The surface that this binder came to cover was a patch of strands and loops, edged by helices, on a MarR family transcriptional regulator from Sphingobacteriaceae.

Here was the target sequence: MMFLSSNALRLLRLLRRWSVGSIGKFAEEMQLDPESVLKAAYILEQNGYILTVDIADDCPYRNKMLEINALGLSFLEGFDGRVDSTQDKT

And here was the starting design, a 70-residue minibinder: SLEAEYQSLASMMRTGIANLDERIARLKEEGGGGAAEKIAKLRTKKAKVVRILEKLKVQFIEEAEEEEQQ

Folding the sequences together gives this model.
Amino acid sequence: MMFLSSNALRLLRLLRRWSVGSIGKFAEEMQLDPESVLKAAYILEQNGYILTVDIADDCPYRNKMLEINALGLSFLEGFDGRVDSTQDKT
Amino acid sequence: SLEAEYQSLASMMRTGIANLDERIARLKEEGGGGAAEKIAKLRTKKAKVVRILEKLKVQFIEEAEEEEQQ
């Protein structure tokens, strides 16, 4: 089990909401340079929480596409459940 | 703008798909060793790009609708 950086967790939560997006779009939303988002995406991919797809052979990294997978969704459900355990759902 | 960003990415993805189709066509014509395996890998990559393009389109439509409600 690896700890996620703050940026990686923020990115994963955005991907849960958006399902898919480019590095460039996330950089604008998170107000980070694209390289910082790419590093966060790498952490998520190493943990198996997202997929990354190059849309062309020489794809600029800001156009690399990110997609959350089932493991990433399950991680957030468990993680958010622990931090929001005081909020009971009926 | 939201539409300009979507159109730029979609155009690049469609170009990438066309490039993959061209590479597959060249491999079929050349037929060298391992061509079938290489074609299968390219088809898998194409399917991923197509799937993501469809998700991006849906996301763009939803975001455009939400913006109009505000």

Every structure and binding effect came from computation, and none from measurement. Each round altered the best design so far, which I'll call the parent. At the outset, the binder could not be placed reliably on the target.

Round one was N19H, in the binder's first helix, and it was expected to leave the complex about as strong as before. Neither version had a trustworthy placement, so there were no contacts to interpret, and the parent stayed.

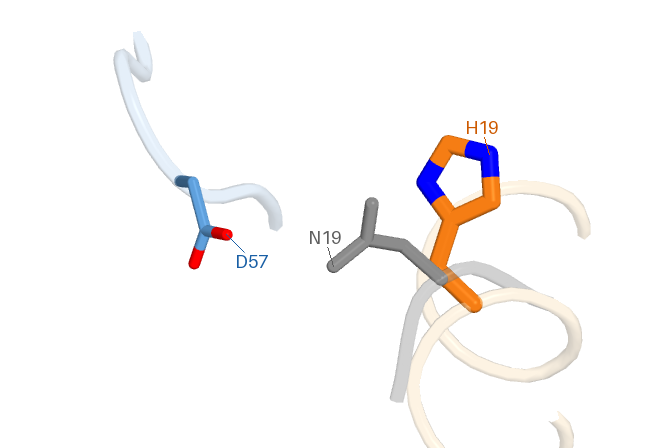
N19H is shown with target Asp57, with the old side chain in gray, the new one in orange and the target in blue. Each close-up shows one of several predicted models, with close polar atoms joined by dashes; the text goes by what most predictions agree on, which may be fewer bonds.

Round two, K45M+K48H in the second helix, was likely a wash. Replacing both lysines left the binder's position just as uncertain, and the pair was dropped.

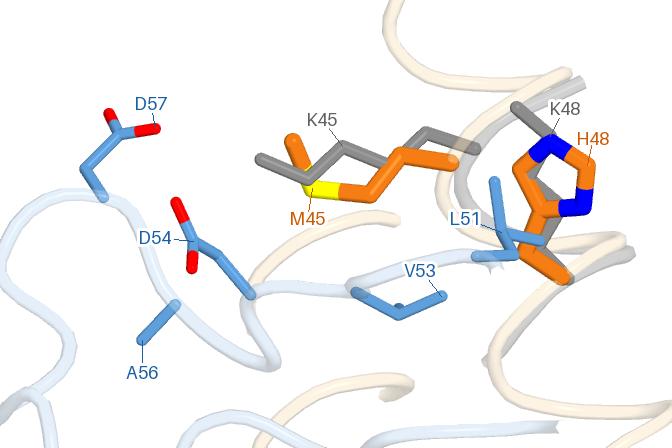
K45M+K48H is shown with target Leu51, Val53, Asp54, Ala56 and Asp57.

When round three put G16H into the first helix, predicted affinity rose sharply. The binder now had a defined position, with its His16 resting against Ile55 and Ala56 in a target loop. Presumably the ring supplied a contact surface that glycine lacked, and replacing flexible glycine may also have steadied the helix. This became the parent.

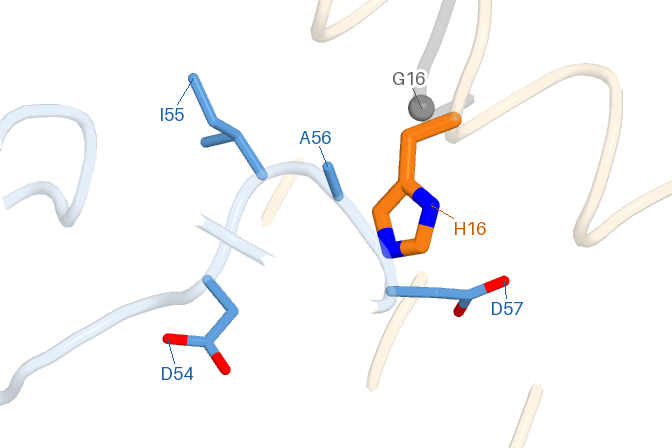
G16H is shown with the target loop from Asp54 to Asp57.

In round four, the M12I+I52L variant was predicted to bind more strongly. On the first helix, position 12 kept target Ile55 but let go of Asn63; on the second, position 52 kept target Val20, Val53 and Glu67 but left Met65. Elsewhere, binder Leu9 met target Ser22, while binder Gln59 and Glu63 gained hydrogen bonds to the target's Ser19 backbone and Trp18, respectively. The reshaped hydrophobic face may have seated better, though neither substitution could be credited alone. Both were carried forward.

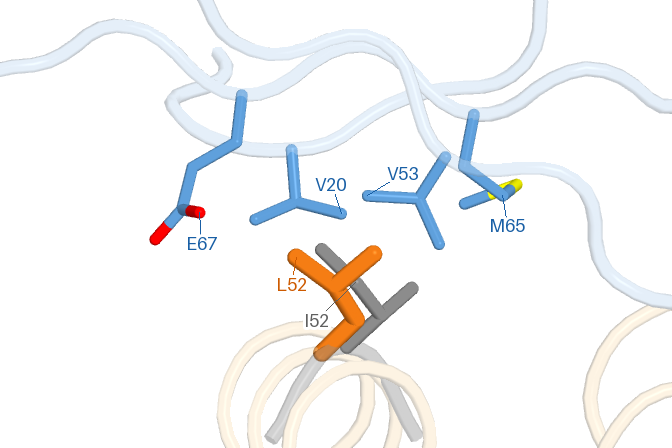
I52L is shown with target Val20, Val53, Met65 and Glu67.

With K55N in round five, the binder likely ranked far below the parent. Lys55, on the second helix, had leaned on target Val20 and formed a salt bridge with Glu67. The shorter, neutral asparagine offered only a hydrogen bond to that glutamate. Other contacts shifted too, but losing both reach and charge was a plausible cause. The lysine stayed.

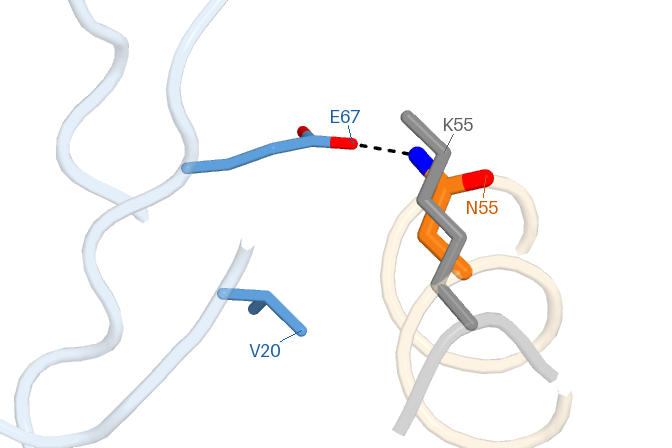
K55N is shown with target Val20 and Glu67.

Round six brought L56Y, one position along, which was expected to strengthen the complex. Leucine had touched only target Met65, whereas tyrosine spanned Met65 and Val20, suggesting that a broad ring covered these hydrophobic strand residues better. Binder Met13 also reached target Met65, although binder Leu9 lost target Ser22 and binder Lys55 lost target Val20. Tyr56 joined the parent.

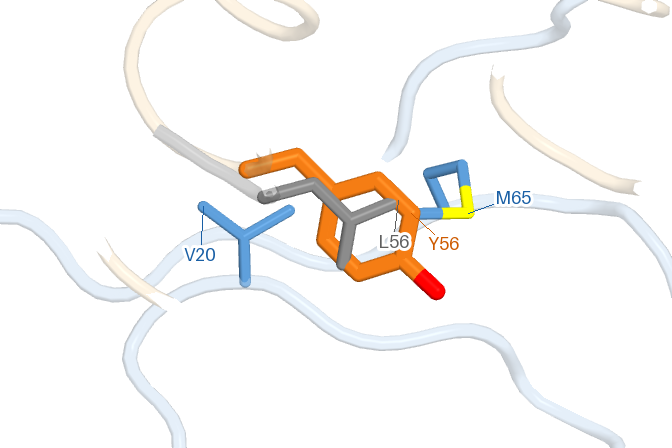
L56Y is shown with target Val20 and Met65.

Round seven, L9T in the first helix, was likely a setback. Both side chains touched target Met65, so the contacts alone did not explain it. Threonine, being smaller, more polar and less at home in a helix, may simply have suited the site less well. Leucine was retained.

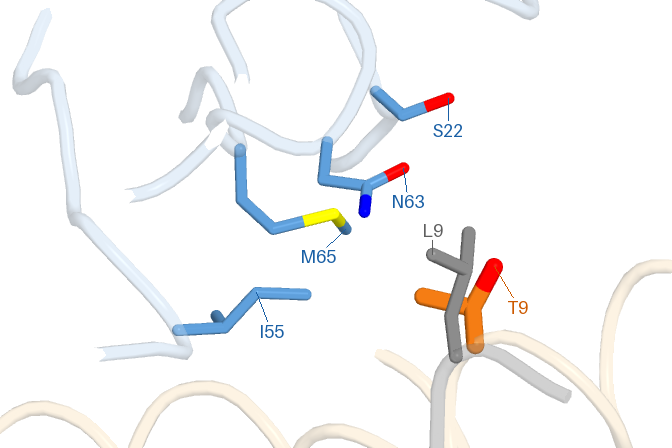
L9T is shown with target Ser22, Ile55, Asn63 and Met65.

When round eight put K48Q into the second helix, predicted affinity roughly held. The lysine had had no lasting partner on the target; glutamine reached target Val53, and binder Leu9 picked up target Asn63. Those extra contacts brought no apparent benefit, and the substitution was set aside.

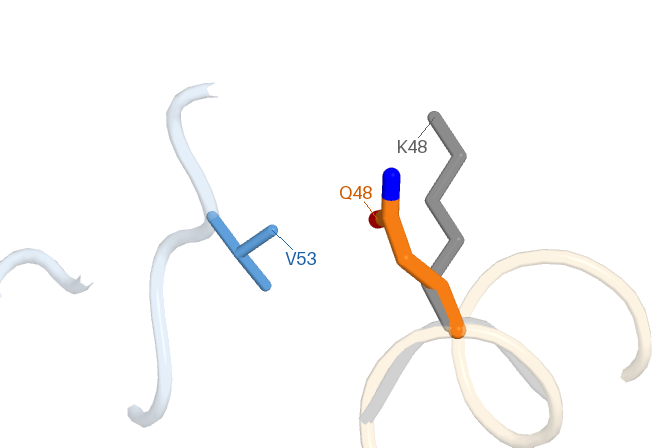
K48Q is shown with target Val53.

In round nine, the H16G variant was predicted to bind far less strongly. Where histidine had covered target Ile55 and Ala56, glycine merely grazed Ile55, and binder Gln59 lost its hydrogen bond to the target's Ser19 backbone. New contacts from binder Lys45 and Lys48 to target Asp54 and Val53 evidently did not compensate. Even in an improved parent, then, His16 seemed to matter, and it stayed.

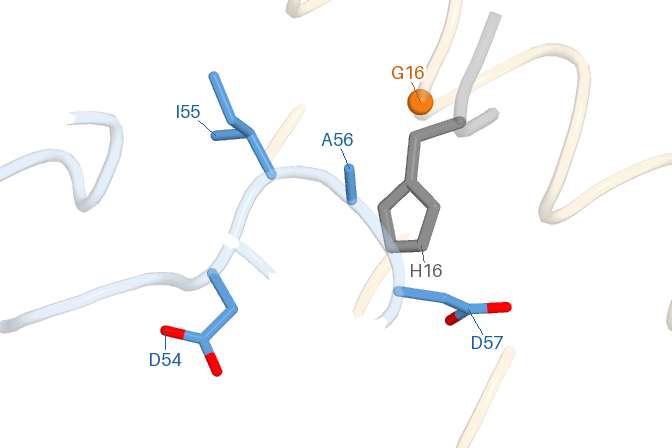
H16G is shown with the target loop from Asp54 to Asp57.

With K55F in round ten, the binder likely ranked below the parent. Phenylalanine still lay against target Glu67 but could not form the salt bridge. Taken with the asparagine result, this suggested that positive charge mattered here and that bulk could only partly stand in for it. The parent was unchanged.

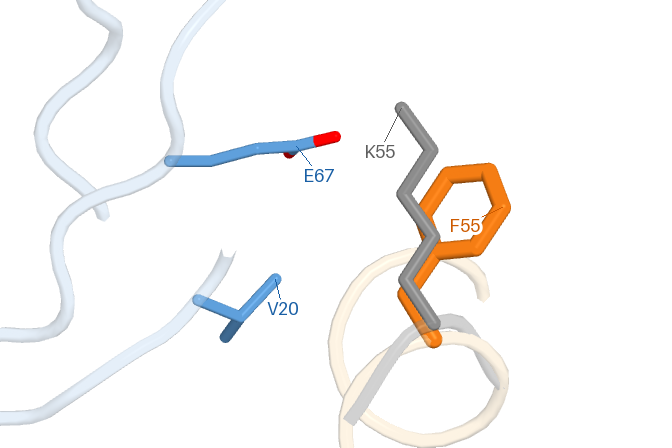
K55F is shown with target Val20 and Glu67.

Round eleven brought M13Q, in the first helix, which was expected to weaken the complex greatly. Methionine had bridged target Ile55 and Met65, while glutamine only brushed Ile55. A polar amide was presumably a poor match for that greasy patch, despite a new hydrogen bond from binder Gln59 to the target's Trp18 backbone. Methionine stayed.

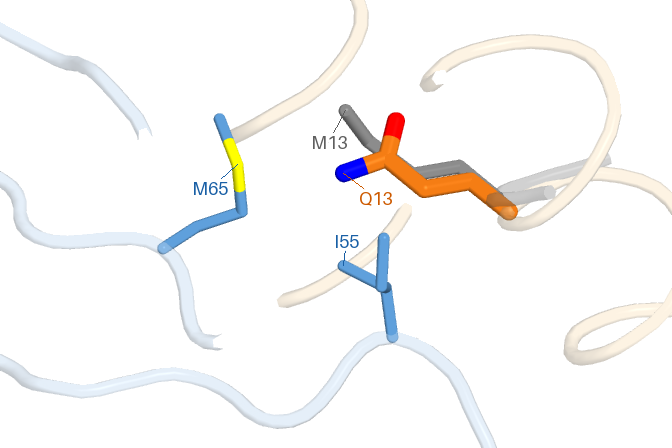
M13Q is shown with target Ile55 and Met65.

Round twelve, E5K early in the first helix, was likely a step backward. Glutamate had only skimmed target Ser22 and Lys25. Lysine made a salt bridge with target Glu28, and binder Glu63 made one with target Lys25, but binder Gln59 lost its hydrogen bond to the target's Val20 backbone. Perhaps the new pairings drew the binder out of a better fit. The substitution was dropped.

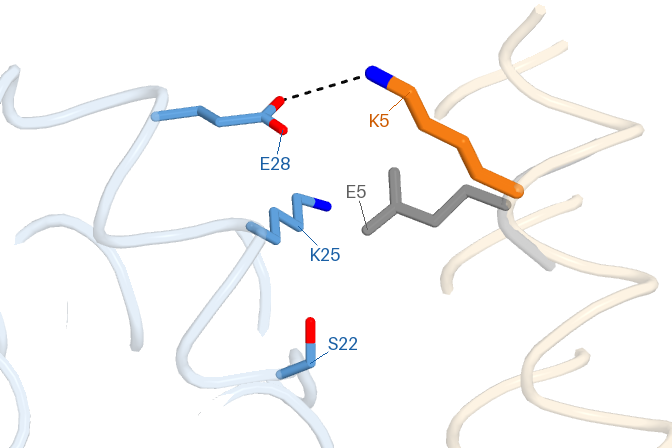
E5K is shown with target Ser22, Lys25 and Glu28.

When round thirteen put R23Y+Y56M into the binder, modelled affinity fell steeply. Arg23, on the first helix, had formed a salt bridge with target Asp57, and tyrosine found no stable partner there. At position 56, methionine kept target Met65 but gave up Val20. Binder Met13 also slipped off target Met65. Either substitution, or both, could have been responsible, and neither was kept.

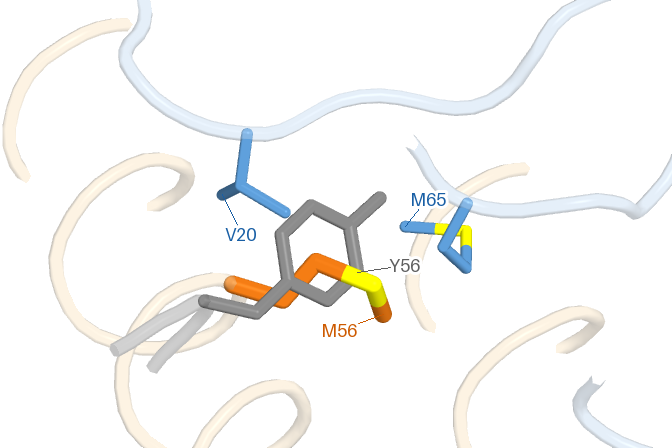
Y56M is shown with target Val20 and Met65.

In round fourteen, the H16M variant was computed to bind much less strongly. Methionine touched target Ile55 and Ala56 just as histidine had, so the contacts offered no explanation. With glycine also faring badly, the ring's shape or polarity may have been what counted. Histidine remained.

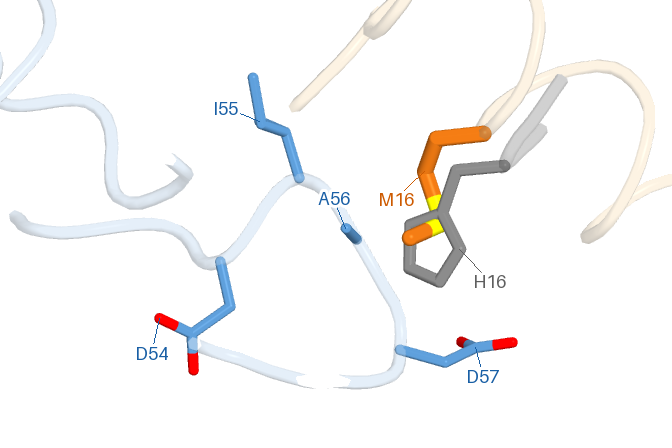
H16M is shown with the target loop from Asp54 to Asp57.

With Q59I in round fifteen, the binder likely ranked far below the parent. Gln59, on the second helix, had nestled against target Trp18 and Val20 and hydrogen-bonded to the backbone of Ser19 and Val20. Isoleucine kept only a nonpolar contact with Val20, probably leaving that stretch of backbone short of a polar partner. Glutamine was retained.

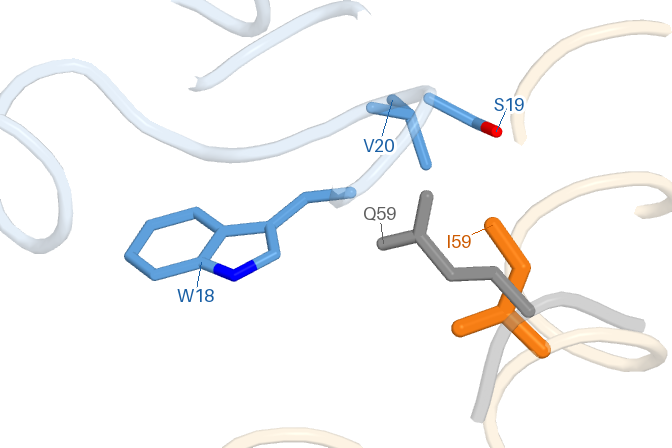
Q59I is shown with target Trp18, Ser19 and Val20.

Round sixteen brought E5F, which was expected to weaken the complex considerably. In place of glutamate's light touch, the ring pressed against target Gly24, Lys25 and Glu28. Meanwhile binder Met13 lost target Met65, and binder Gln59 lost its bond to the target's Ser19 backbone. As with lysine here, gains at the rim seemed to come at the center's expense. The parent stood.

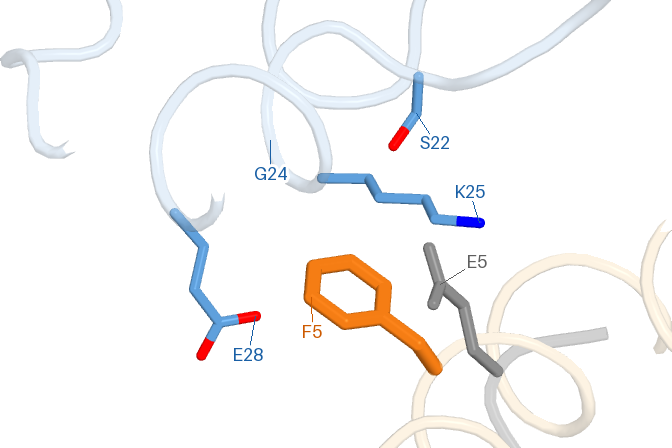
E5F is shown with target Ser22, Gly24, Lys25 and Glu28.

Round seventeen, E63K late in the second helix, was likely an improvement. Glutamate had hardly reached target Trp18 in the parent; lysine lay along it and hydrogen-bonded to the backbone of target Arg17. Binder Leu2 also met Trp18. These gains apparently outweighed bringing a positive charge near that arginine, and the substitution was kept.

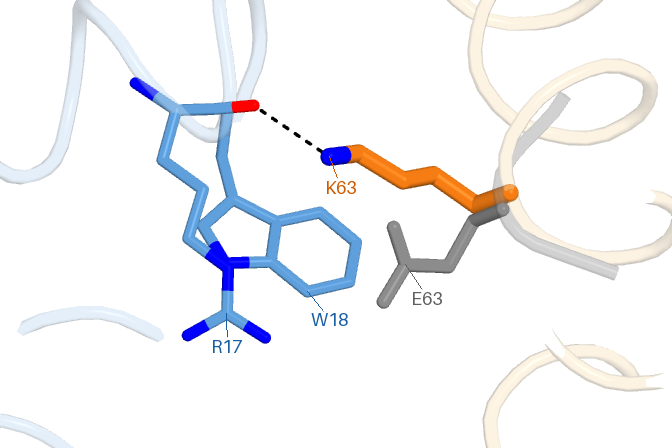
E63K is shown with target Arg17 and Trp18.

That made G16H+M12I+I52L+L56Y+E63K the best design overall, with a confidently modelled interface and predicted binding far better than at the start.

Its sequence was: SLEAEYQSLASIMRTHIANLDERIARLKEEGGGGAAEKIAKLRTKKAKVVRLLEKYKVQFIEKAEEEEQQ

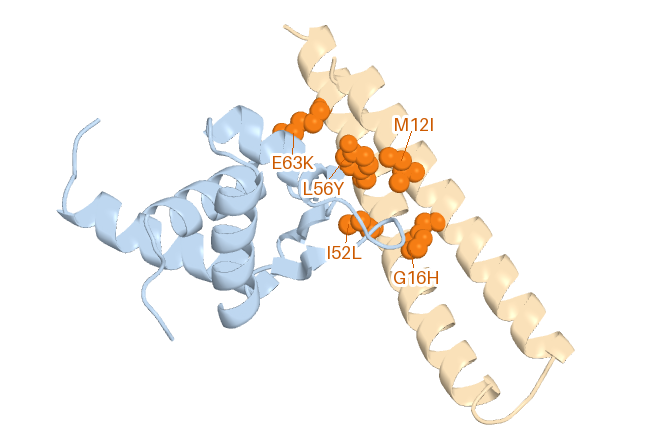
The whole final complex is shown with the target in pale blue, the binder in pale orange and the side chains that differ from the start as orange spheres.

So what did this target want from a binder? The predictions favored hydrophobic cover for target Val20, Val53, Ile55 and Met65, supplied by binder Leu9, Ile12, Met13, Leu52 and the aromatic Tyr56, with a histidine at 16 against the target's Ile55 and Ala56. They favored polar partners for the target's backbone, from glutamine at 59 and lysine at 63, both also touching target Trp18. And they favored a positive side chain at binder position 55, facing target Glu67. Binder Arg51 and Arg23 made salt bridges to target Glu67 and Asp57 as well, though neither was tested alone.

The predictions argued against polar replacements at binder positions 9 and 13, glycine or methionine at 16, neutral residues at 55, and a side chain unable to hydrogen-bond at 59. They also argued against lysine or phenylalanine at 5, where new contacts at the edge came with lost backbone hydrogen bonds farther in.